# Shaping an antibody Fv against an HMA domain-containing protein

The target was an HMA domain-containing protein, with this sequence: MQNTLNLSVTGMHCGSCVRRVTTALEAVPGVQVQSVEVGLAHVAFDPDKATPQEIAASINRIGFQASIQ

The starting Fv, numbered sequentially along its heavy (H:) and light (L:) chains, was: VH: QVQLVQSGAEVKKPGASVKLSCKASGYSFTDLFMHWVRQAPGQSLEWLGWISPSGGLAQYSQKFQDRVTITRDTSARTSYMELSSLRSGDTAVYFCARIDEDNPSGPLHYWGKGTLVTVSS VL: DIQMTQSPDSLAVSLGERATINCKSSQSLYDSNTNNYDLAWYQQKPGQPPKVLIYWASNRASGVPDRFSASGSGTDFTLTISSLQAADVAVYYCHQDYSELQTFGQGTKVEIK

Predicted structure:
């Protein structure tokens, strides 16, 4: 059973930021990216493989600031 | 070295669909975004969209979003672009392209040779 | 969409002379995340795919001769070929990757005078 997670992401200003965030999220085991746009990310995730905090951390690691909604 | 090998030329009638393929070979590391770009005879380049490395997310140009679908099969290292409801204005060479993995914020460095799609009655 | 307008549409330059191509975007291409302009220049010869020359407005891509240089900021960008050679006869395109919707300029054809 998969959970969903909505993240607000500050520091995104452009289309290349969308690709960078997408790459980071797709690298997290158990995460399926549903959408990424400037300022927002939506994912489904397997709670046995990832936590919301780990998912947010993957975005923060590349220089943005993700907030769990 | 990365090579992008595209499927052969297509001749279609108006109203049909076309599905083109682009296979990556020779690269030493992970799948990257695959972009699709077209060029009508004598015209500029038009970006159609991209597909994410996993194939889970695509983004499309606003002009084509209702008719274009970009997918990929990561195990086959192949991306597909399908354009539906073809019209004569869709006659163009269709390219696939991607960045160099050593310059991930950089430009579209690797390009396929292109696939000519001709739409005629 | 960000509109990219090149000038001139075509230009003829004698061998060994300078060719200058301009590109103007409808909005700034400055990416504050990278501190670069998301502007590239591509060369395309007949029957071939485009080849990248310049990225981030001024960075020469690997293998590109140093007679190609580029500059610019904000919305105004320039590609220069300092000494035109026969191999440089091509169409040149500017390209922005700043917005989610990428666009190319209309192209500038460079010919030998």
């Amino acid at each position: 059973m998969q959970n969903t997670l909505n993240l607000s992401v500050t520091g995104m200003h452009c289309g290349s930021c969308v690709r960078r965030v997408t790459t980071a999220l797709e690298a997290v085991p158990g995460v399926q990216v549903q959408s990424v746009e400037v300022g927002l990310a939506h994912v489904a995730f397997d709670p046995d493989k990832a936590t919301p905090q780990e998912i947010a951390a993957s975005i923060n690691r590349i220089g943005f600031q993700a907030s769990i909604q | 070295q990365v090579q992008l090998v595209q499927s052969g030329a297509e001749v279609k009638k108006p109203g049909a669909s076309v599905k083109l393929s682009c296979k990556a070979s020779g690269y030493s590391f992970t799948d990257l975004f695959m972009h699709w770009v077209r060029q009508a005879p004598g015209q500029s380049l038009e970006w159609l969209g991209w597909i994410s490395p996993s194939g889970g997310l695509a983004q499309y140009s606003q002009k084509f979003q209702d008719r274009v679908t970009i997918t990929r099969d990561t195990s086959a290292r192949t991306s597909y672009m399908e354009l539906s409801s073809l019209r004569s204005g869709d006659t163009a060479v269709y390219f696939c392209a991607r960045i160099d993995e050593d310059n991930p914020s950089g430009p579209l460095h690797y390009w396929g040779k292109g696939t000519l799609v001709t739409v005629s009655s | 969409d960000i509109q990219m307008t090149q000038s001139p549409d075509s230009l003829a330059v004698s061998l060994g002379e300078r060719a200058t191509i301009n590109c103007k975007s409808s909005q700034s291409l400055y990416d504050s995340n990278t501190n670069n302009y998301d502007l590239a220049w591509y060369q395309q010869k007949p029957g071939q795919p485009p080849k990248v020359l310049i990225y981030w407005a001024s960075n020469r891509a690997s293998g590109v001769p140093d007679r190609f240089s580029a500059s610019g900021s904000g919305t105004d960008f320039t590609l220069t070929i300092s000494s035109l050679q026969a191999a440089d006869v091509a169409v040149y395109y500017c390209h922005q990757d700043y917005s989610e919707l990428q666009t190319f300029g209309q192209g500038t054809k460079v010919e030998i005078k």

Every structure and binding outcome described here was predicted by computation, and none was measured in an assay.

## CDR-H2 and CDR-L3 at the target's helix

Carrying H:p.Ser54Ala, the binder formed a far weaker predicted interaction with the target than did the running best, at this point the starting design. In CDR-H2, H:Ser54 had rested against target Glu26 and hydrogen-bonded to it through both backbone and side chain. The alanine variant could not be placed reliably, which suggested that the carboxylate needed the hydroxyl as well as the backbone.

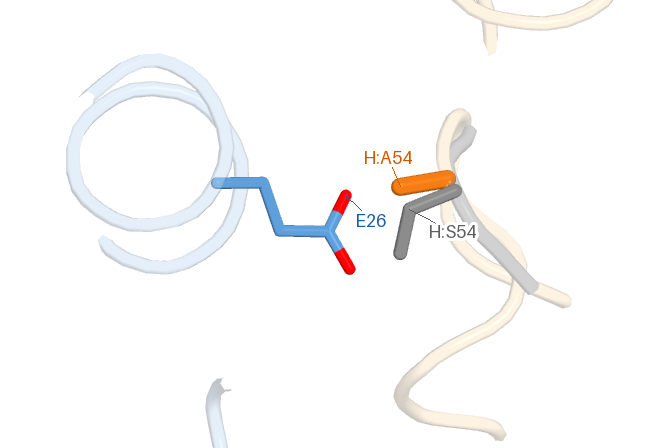
H:p.Ser54Ala beside target Glu26, with the old side chain in gray, the new one in orange and the target in blue. Each close-up shows one of several predicted models, with close polar atoms joined by dashes; only those that persist from model to model count as bonds in the text.

With L:p.Asp97Glu, the design likely ranked below the running best as a binder. L:Asp97 in CDR-L3 had formed a salt bridge with target Arg19, and no dependable binding mode emerged for glutamate. Since the charge was preserved, the extra methylene probably put the carboxylate in a less useful place.

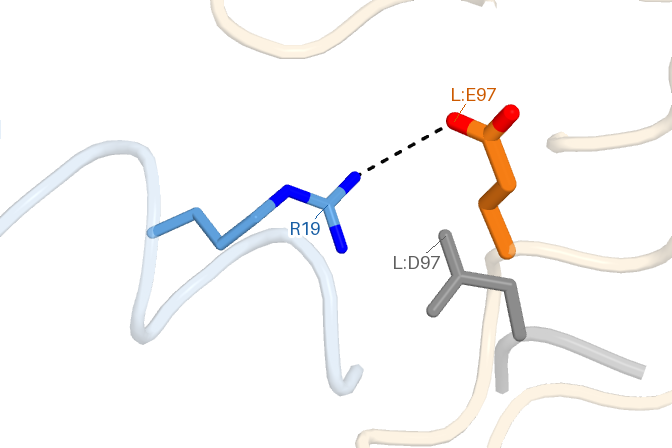
L:p.Asp97Glu shown with target Arg19.

H:p.Ser52Thr likely made a far poorer binder than the running best. H:Ser52 had supplied another CDR-H2 hydrogen bond to target Glu26, whereas the variant's contacts were uncertain. Threonine kept a hydroxyl, so its added methyl may have crowded the site or turned that hydroxyl away from the acid.

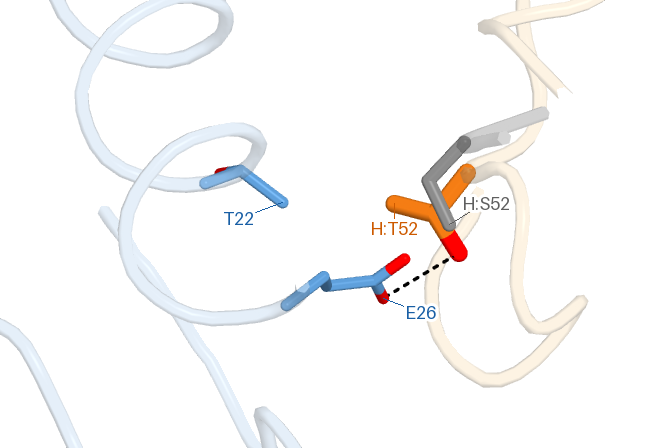
H:p.Ser52Thr near target Thr22 and Glu26.

## Nonpolar side chains of CDR-H1 and CDR-H2

The model suggested that H:p.Leu57Thr left affinity for the target much lower than before. H:Leu57 in CDR-H2 had lain against Val36 on a target strand, and with threonine the complex had no convincing arrangement. A shorter, more polar side chain presumably covered the valine poorly.

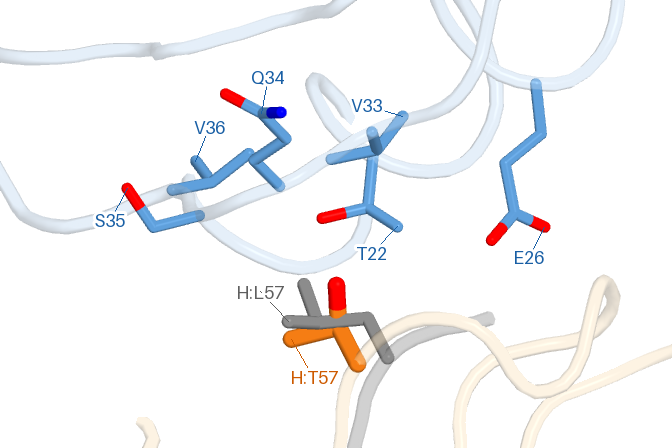
H:p.Leu57Thr laid onto the earlier design's pose, with target Thr22, Glu26 and Val33 through Val36.

The H:p.Pro53Glu variant was predicted to be less able to bind the target. H:Pro53 had only grazed target Glu26, and the glutamate's contacts could not be established. Proline may have helped shape the loop between H:Ser52 and H:Ser54, and a new negative charge so near the target's acid could also have been repelled.

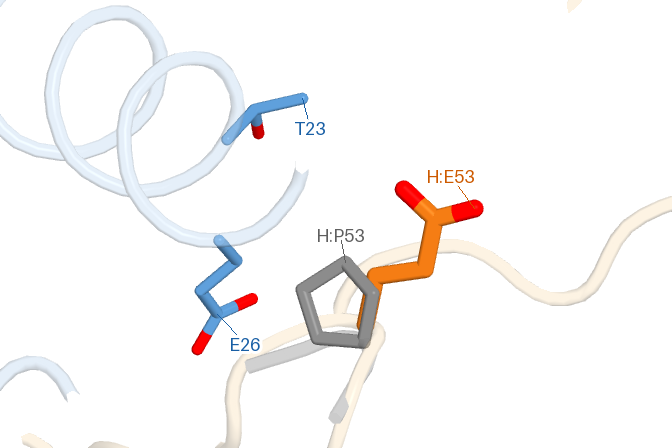
H:p.Pro53Glu alongside target Thr23 and Glu26.

Carrying H:p.Phe33Pro, the binder made a much weaker modelled interaction than the running best. The ring of H:Phe33 in CDR-H1 had leaned on Arg19 and Thr22 of the target's helix, while the proline variant gave no trustworthy geometry. Proline removed both the broad ring and a backbone NH, so lost packing and a distorted loop were both plausible causes.

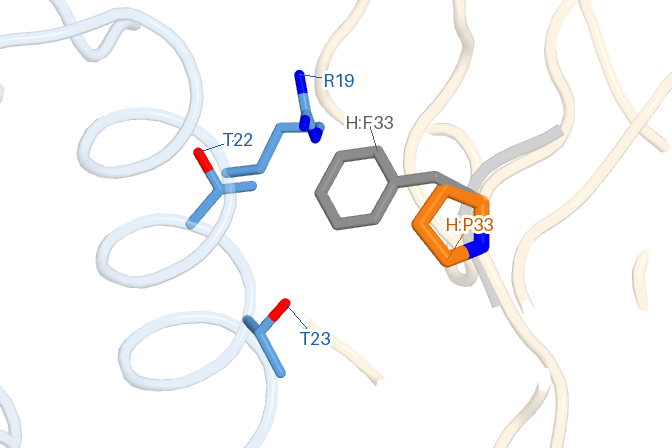
H:p.Phe33Pro superposed on the earlier design's pose, with target Arg19, Thr22 and Thr23.

With H:p.Leu57Asn, the binder likely fell far below the running best, which was still the starting design. Where leucine had met target Val36, asparagine could not be positioned with any assurance. It branched at the same carbon as leucine but ended in a polar amide, so this trial and the threonine trial together pointed to a need for hydrophobic surface here.

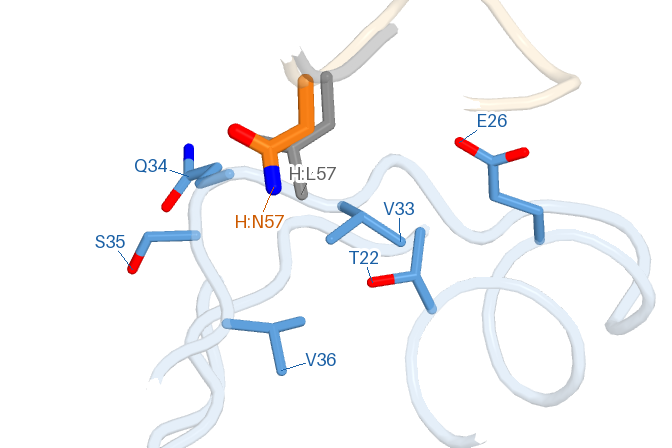
H:p.Leu57Asn laid onto the earlier design's pose, with target Thr22, Glu26 and Val33 through Val36.

## CDR-L1 and CDR-L3 around the target's cysteines

L:p.Asn33Phe likely made a better binder than the running best, and it was carried forward. In CDR-L1, L:Asn33 had hydrogen-bonded to the backbone of target Gly11 and touched Cys17. Phenylalanine gave up that bond but spread across target Cys17, Arg20, Gly63 and Phe64. Covering this broader patch with a nonpolar ring apparently outweighed the lost polar contact.

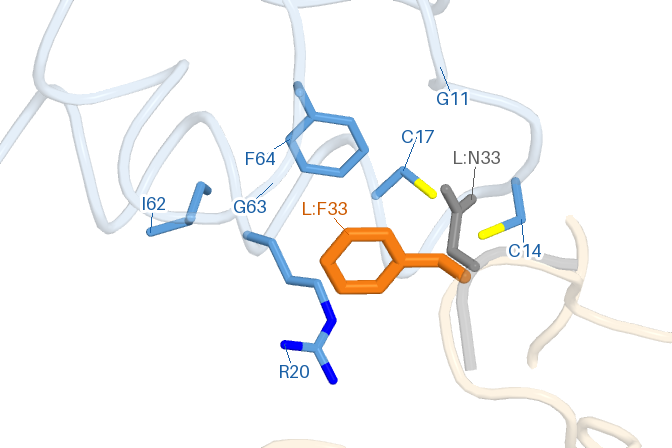
L:p.Asn33Phe among target residues including Gly11, Cys17, Arg20, Gly63 and Phe64.

The model suggested that L:p.Phe33Gln lowered affinity relative to the new running best. Glutamine still touched target Phe64 and hydrogen-bonded to the backbone of Gly63, but it lost the ring's contacts with Cys17 and Arg20. Elsewhere, H:Leu57 came away from target Val36. As with asparagine, an amide's hydrogen bond seemed a poor exchange for broad packing.

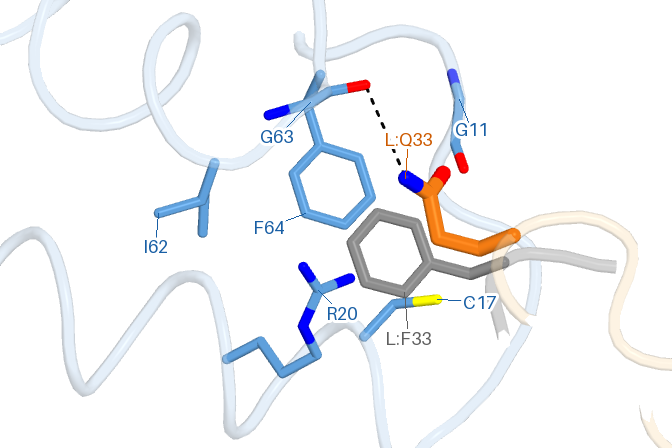
L:p.Phe33Gln with target Cys17, Arg20, Gly63, Phe64 and their neighbours.

The L:p.Phe33His variant was expected to bind the target less well than the running best. Histidine retained the contacts with target Arg20, Gly63 and Phe64 but lost the one with Cys17. A flat ring alone was apparently insufficient, perhaps because imidazole is smaller and costs more to strip of water. L:Phe33 stayed.

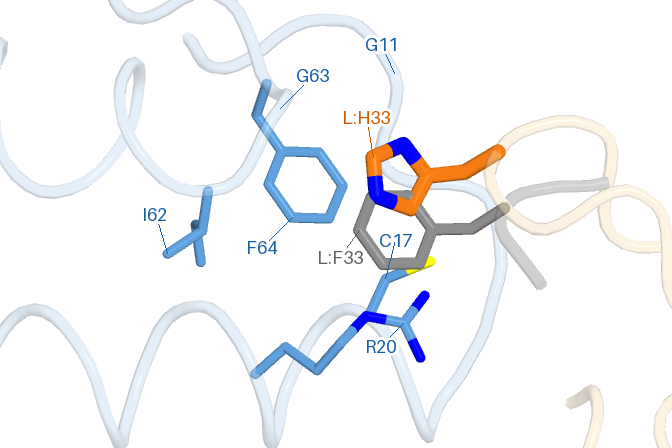
L:p.Phe33His among target residues including Cys17, Arg20, Gly63 and Phe64.

Carrying L:p.Asp38His, the binder had a weaker computed interaction with the target than the running best. Both side chains at this CDR-L1 position merely brushed target Ser16, so the contacts did not explain the difference. The aspartate was retained.

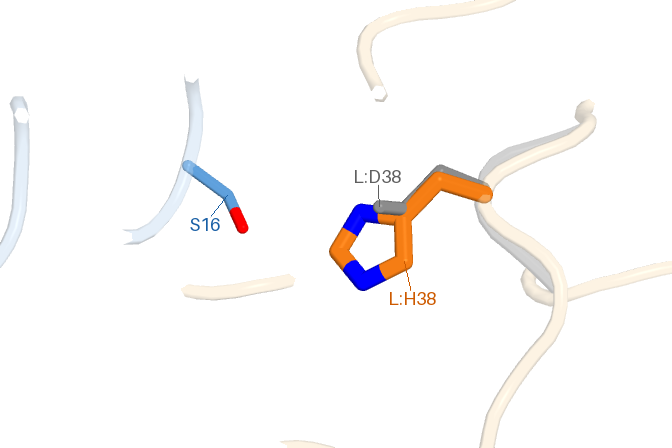
L:p.Asp38His next to target Ser16.

With L:p.Tyr98Ser, the binder likely ranked alongside the running best. L:Tyr98 in CDR-L3 had sat against target Cys14, hydrogen-bonded to the backbone of His13 and shared a backbone-to-backbone bond with Gly15. Serine kept only the last of these, and L:Phe33 also lost touch with target Gly63. The main chain therefore seemed to matter more here than the ring, although with no gain the tyrosine stayed.

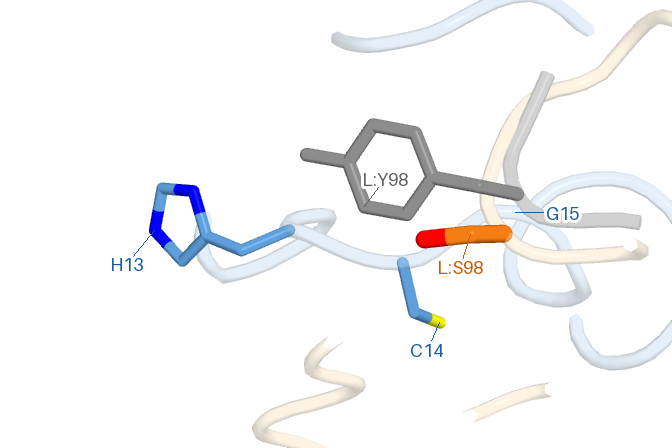
L:p.Tyr98Ser beside target His13, Cys14 and Gly15.

L:p.Asp31His likely produced a far poorer binder than the running best. L:Asp31 in CDR-L1 lay against target Cys14 in the running best and had hydrogen-bonded to Ser16 in the starting design. The histidine variant's placement remained unresolved. Its ring may have been too bulky for the start of the helix, and losing a negative charge near target Arg20 may have added to the cost.

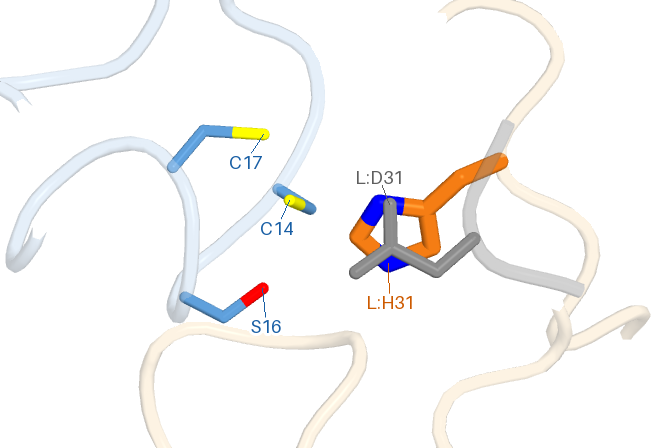
L:p.Asp31His shown with target Cys14, Ser16 and Cys17.

## The heavy chain between helix and strand

The model suggested that H:p.Gly56Gln raised affinity for the target, and the substitution joined L:Phe33 in the running best. H:Gly56 in CDR-H2 had made only glancing contact with target Glu26 and Val33. Glutamine lay along Glu26 and hydrogen-bonded to the backbone of Val33, while L:Glu100 gained a contact with target Glu37. The benefit plausibly came from a side chain that engaged helix and strand together.

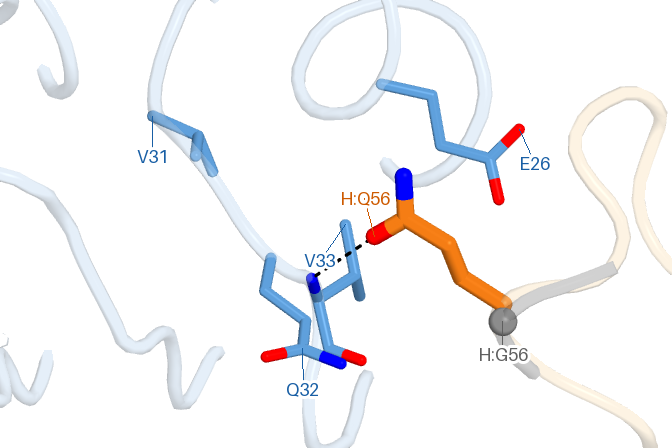
H:p.Gly56Gln with target Glu26, Val31, Gln32 and Val33.

The H:p.Gln56Arg variant was predicted to bind less well than this new running best. Arginine settled against target Gln32, giving up both the Glu26 contact and the bond to Val33, and L:Glu100 lost its contact with target Glu37. Despite the nearby acid, no salt bridge appeared, perhaps because arginine was too long to sit where glutamine had.

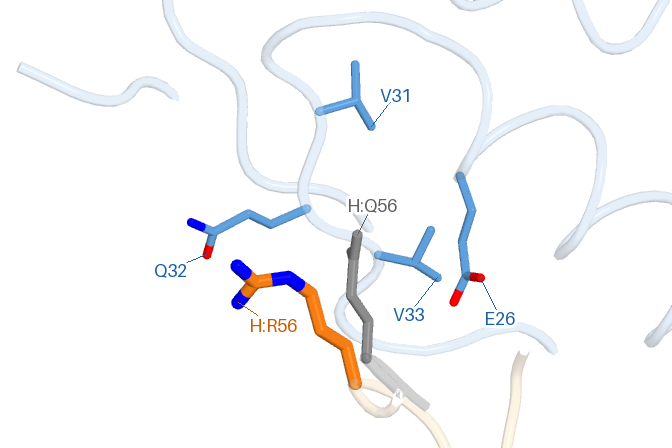
H:p.Gln56Arg near target Glu26 and Val31 through Val33.

Carrying H:p.Phe33Leu, the binder formed a far weaker predicted interaction than the running best. Leucine still reached target Arg19 but no longer Thr22, and CDR-H2 changed its contacts. The hydrogen bonds from H:Ser52 to target Glu26 and from H:Gln56 to target Val33 disappeared, as did the packing of H:Ser54 against Glu26. H:Trp50, H:Pro53 and H:Ser54 picked up target Thr22, Glu26 and Gln32, respectively, without making up the loss. Taken with the proline trial, this suggested that the ring both covered the helix and kept the neighbouring loop aligned on the target.

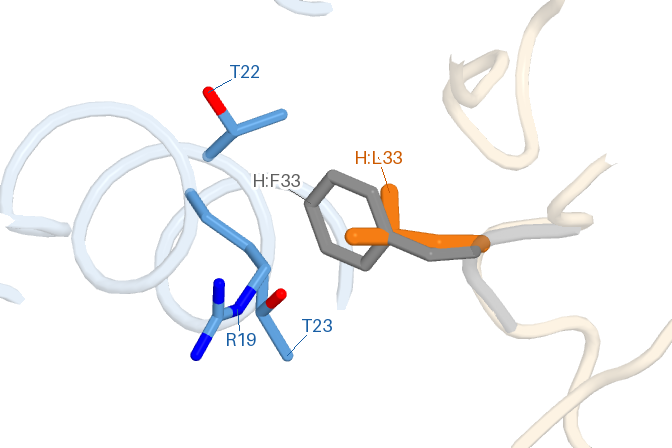
H:p.Phe33Leu with the old binder laid onto the new pose, beside target Arg19, Thr22 and Thr23.

With H:p.Gln56Lys, the design likely ranked below the running best as a binder. Lysine only skimmed target Gln32 and Val33, reproducing neither glutamine's contact with Glu26 nor its bond to the Val33 backbone. L:Glu100 also lost its packing against target Val38. As with arginine, a long cationic side chain seemed less suitable here than a neutral amide.

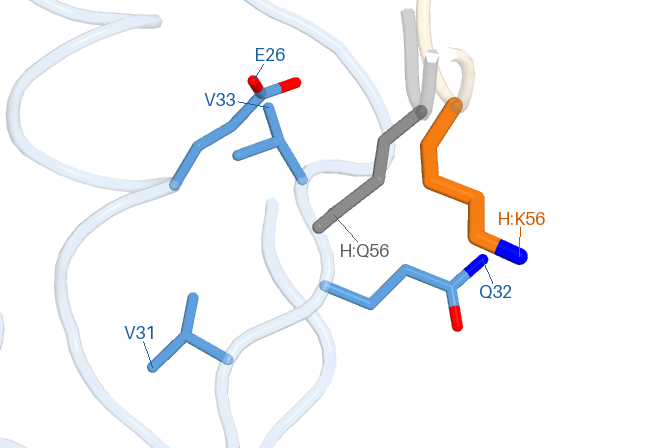
H:p.Gln56Lys alongside target Glu26, Val31, Gln32 and Val33.

## The whole interface

The best design overall carried H:p.Gly56Gln + L:p.Asn33Phe and was predicted to bind far better than the starting design, with moderate confidence in its modelled interface.

Its sequence was: VH: QVQLVQSGAEVKKPGASVKLSCKASGYSFTDLFMHWVRQAPGQSLEWLGWISPSGQLAQYSQKFQDRVTITRDTSARTSYMELSSLRSGDTAVYFCARIDEDNPSGPLHYWGKGTLVTVSS VL: DIQMTQSPDSLAVSLGERATINCKSSQSLYDSFTNNYDLAWYQQKPGQPPKVLIYWASNRASGVPDRFSASGSGTDFTLTISSLQAADVAVYYCHQDYSELQTFGQGTKVEIK

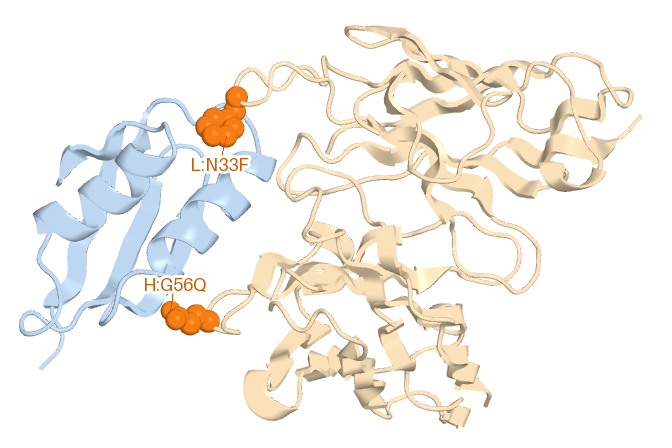
The final complex, with the target in pale blue, the binder in pale orange and the side chains from H:p.Gly56Gln + L:p.Asn33Phe as orange spheres.

The predictions favored closely fitted polar groups around the charged residues of the target's helix. Target Glu26 was best served by the small hydroxyl side chains of H:Ser52 and H:Ser54, with H:Pro53 between them and the neutral H:Gln56 reaching on to the Val33 backbone. Target Arg19 paired with the short acid L:Asp97 and lay against H:Phe33 and H:Trp50. In the final model, L:Asp31 hydrogen-bonded to target Ser16 and formed a salt bridge with Arg20.

Around these, the predictions favored hydrophobic cover: H:Phe33 extending over target Thr22, H:Leu57 on Val36, and L:Phe33 across Arg20, Gly63 and Phe64. CDR-L3 added bonds to the target's backbone, from L:Tyr98 to His13 and Gly15 and from L:Glu100 to Val38. Serine was tolerated in place of L:Tyr98, while L:Glu100 and H:Trp50 were never varied, so their requirements remained open.

The changes to avoid, by these predictions, were polar replacements for H:Leu57 or L:Phe33, loss of the H:Phe33 ring, an acid in place of H:Pro53, long cations in place of H:Gln56, and histidine for L:Asp31 or L:Asp38. Even conservative changes were disfavored at the polar anchors, where one extra carbon on H:Ser52 or L:Asp97, or one missing oxygen on H:Ser54, was enough to lower predicted binding.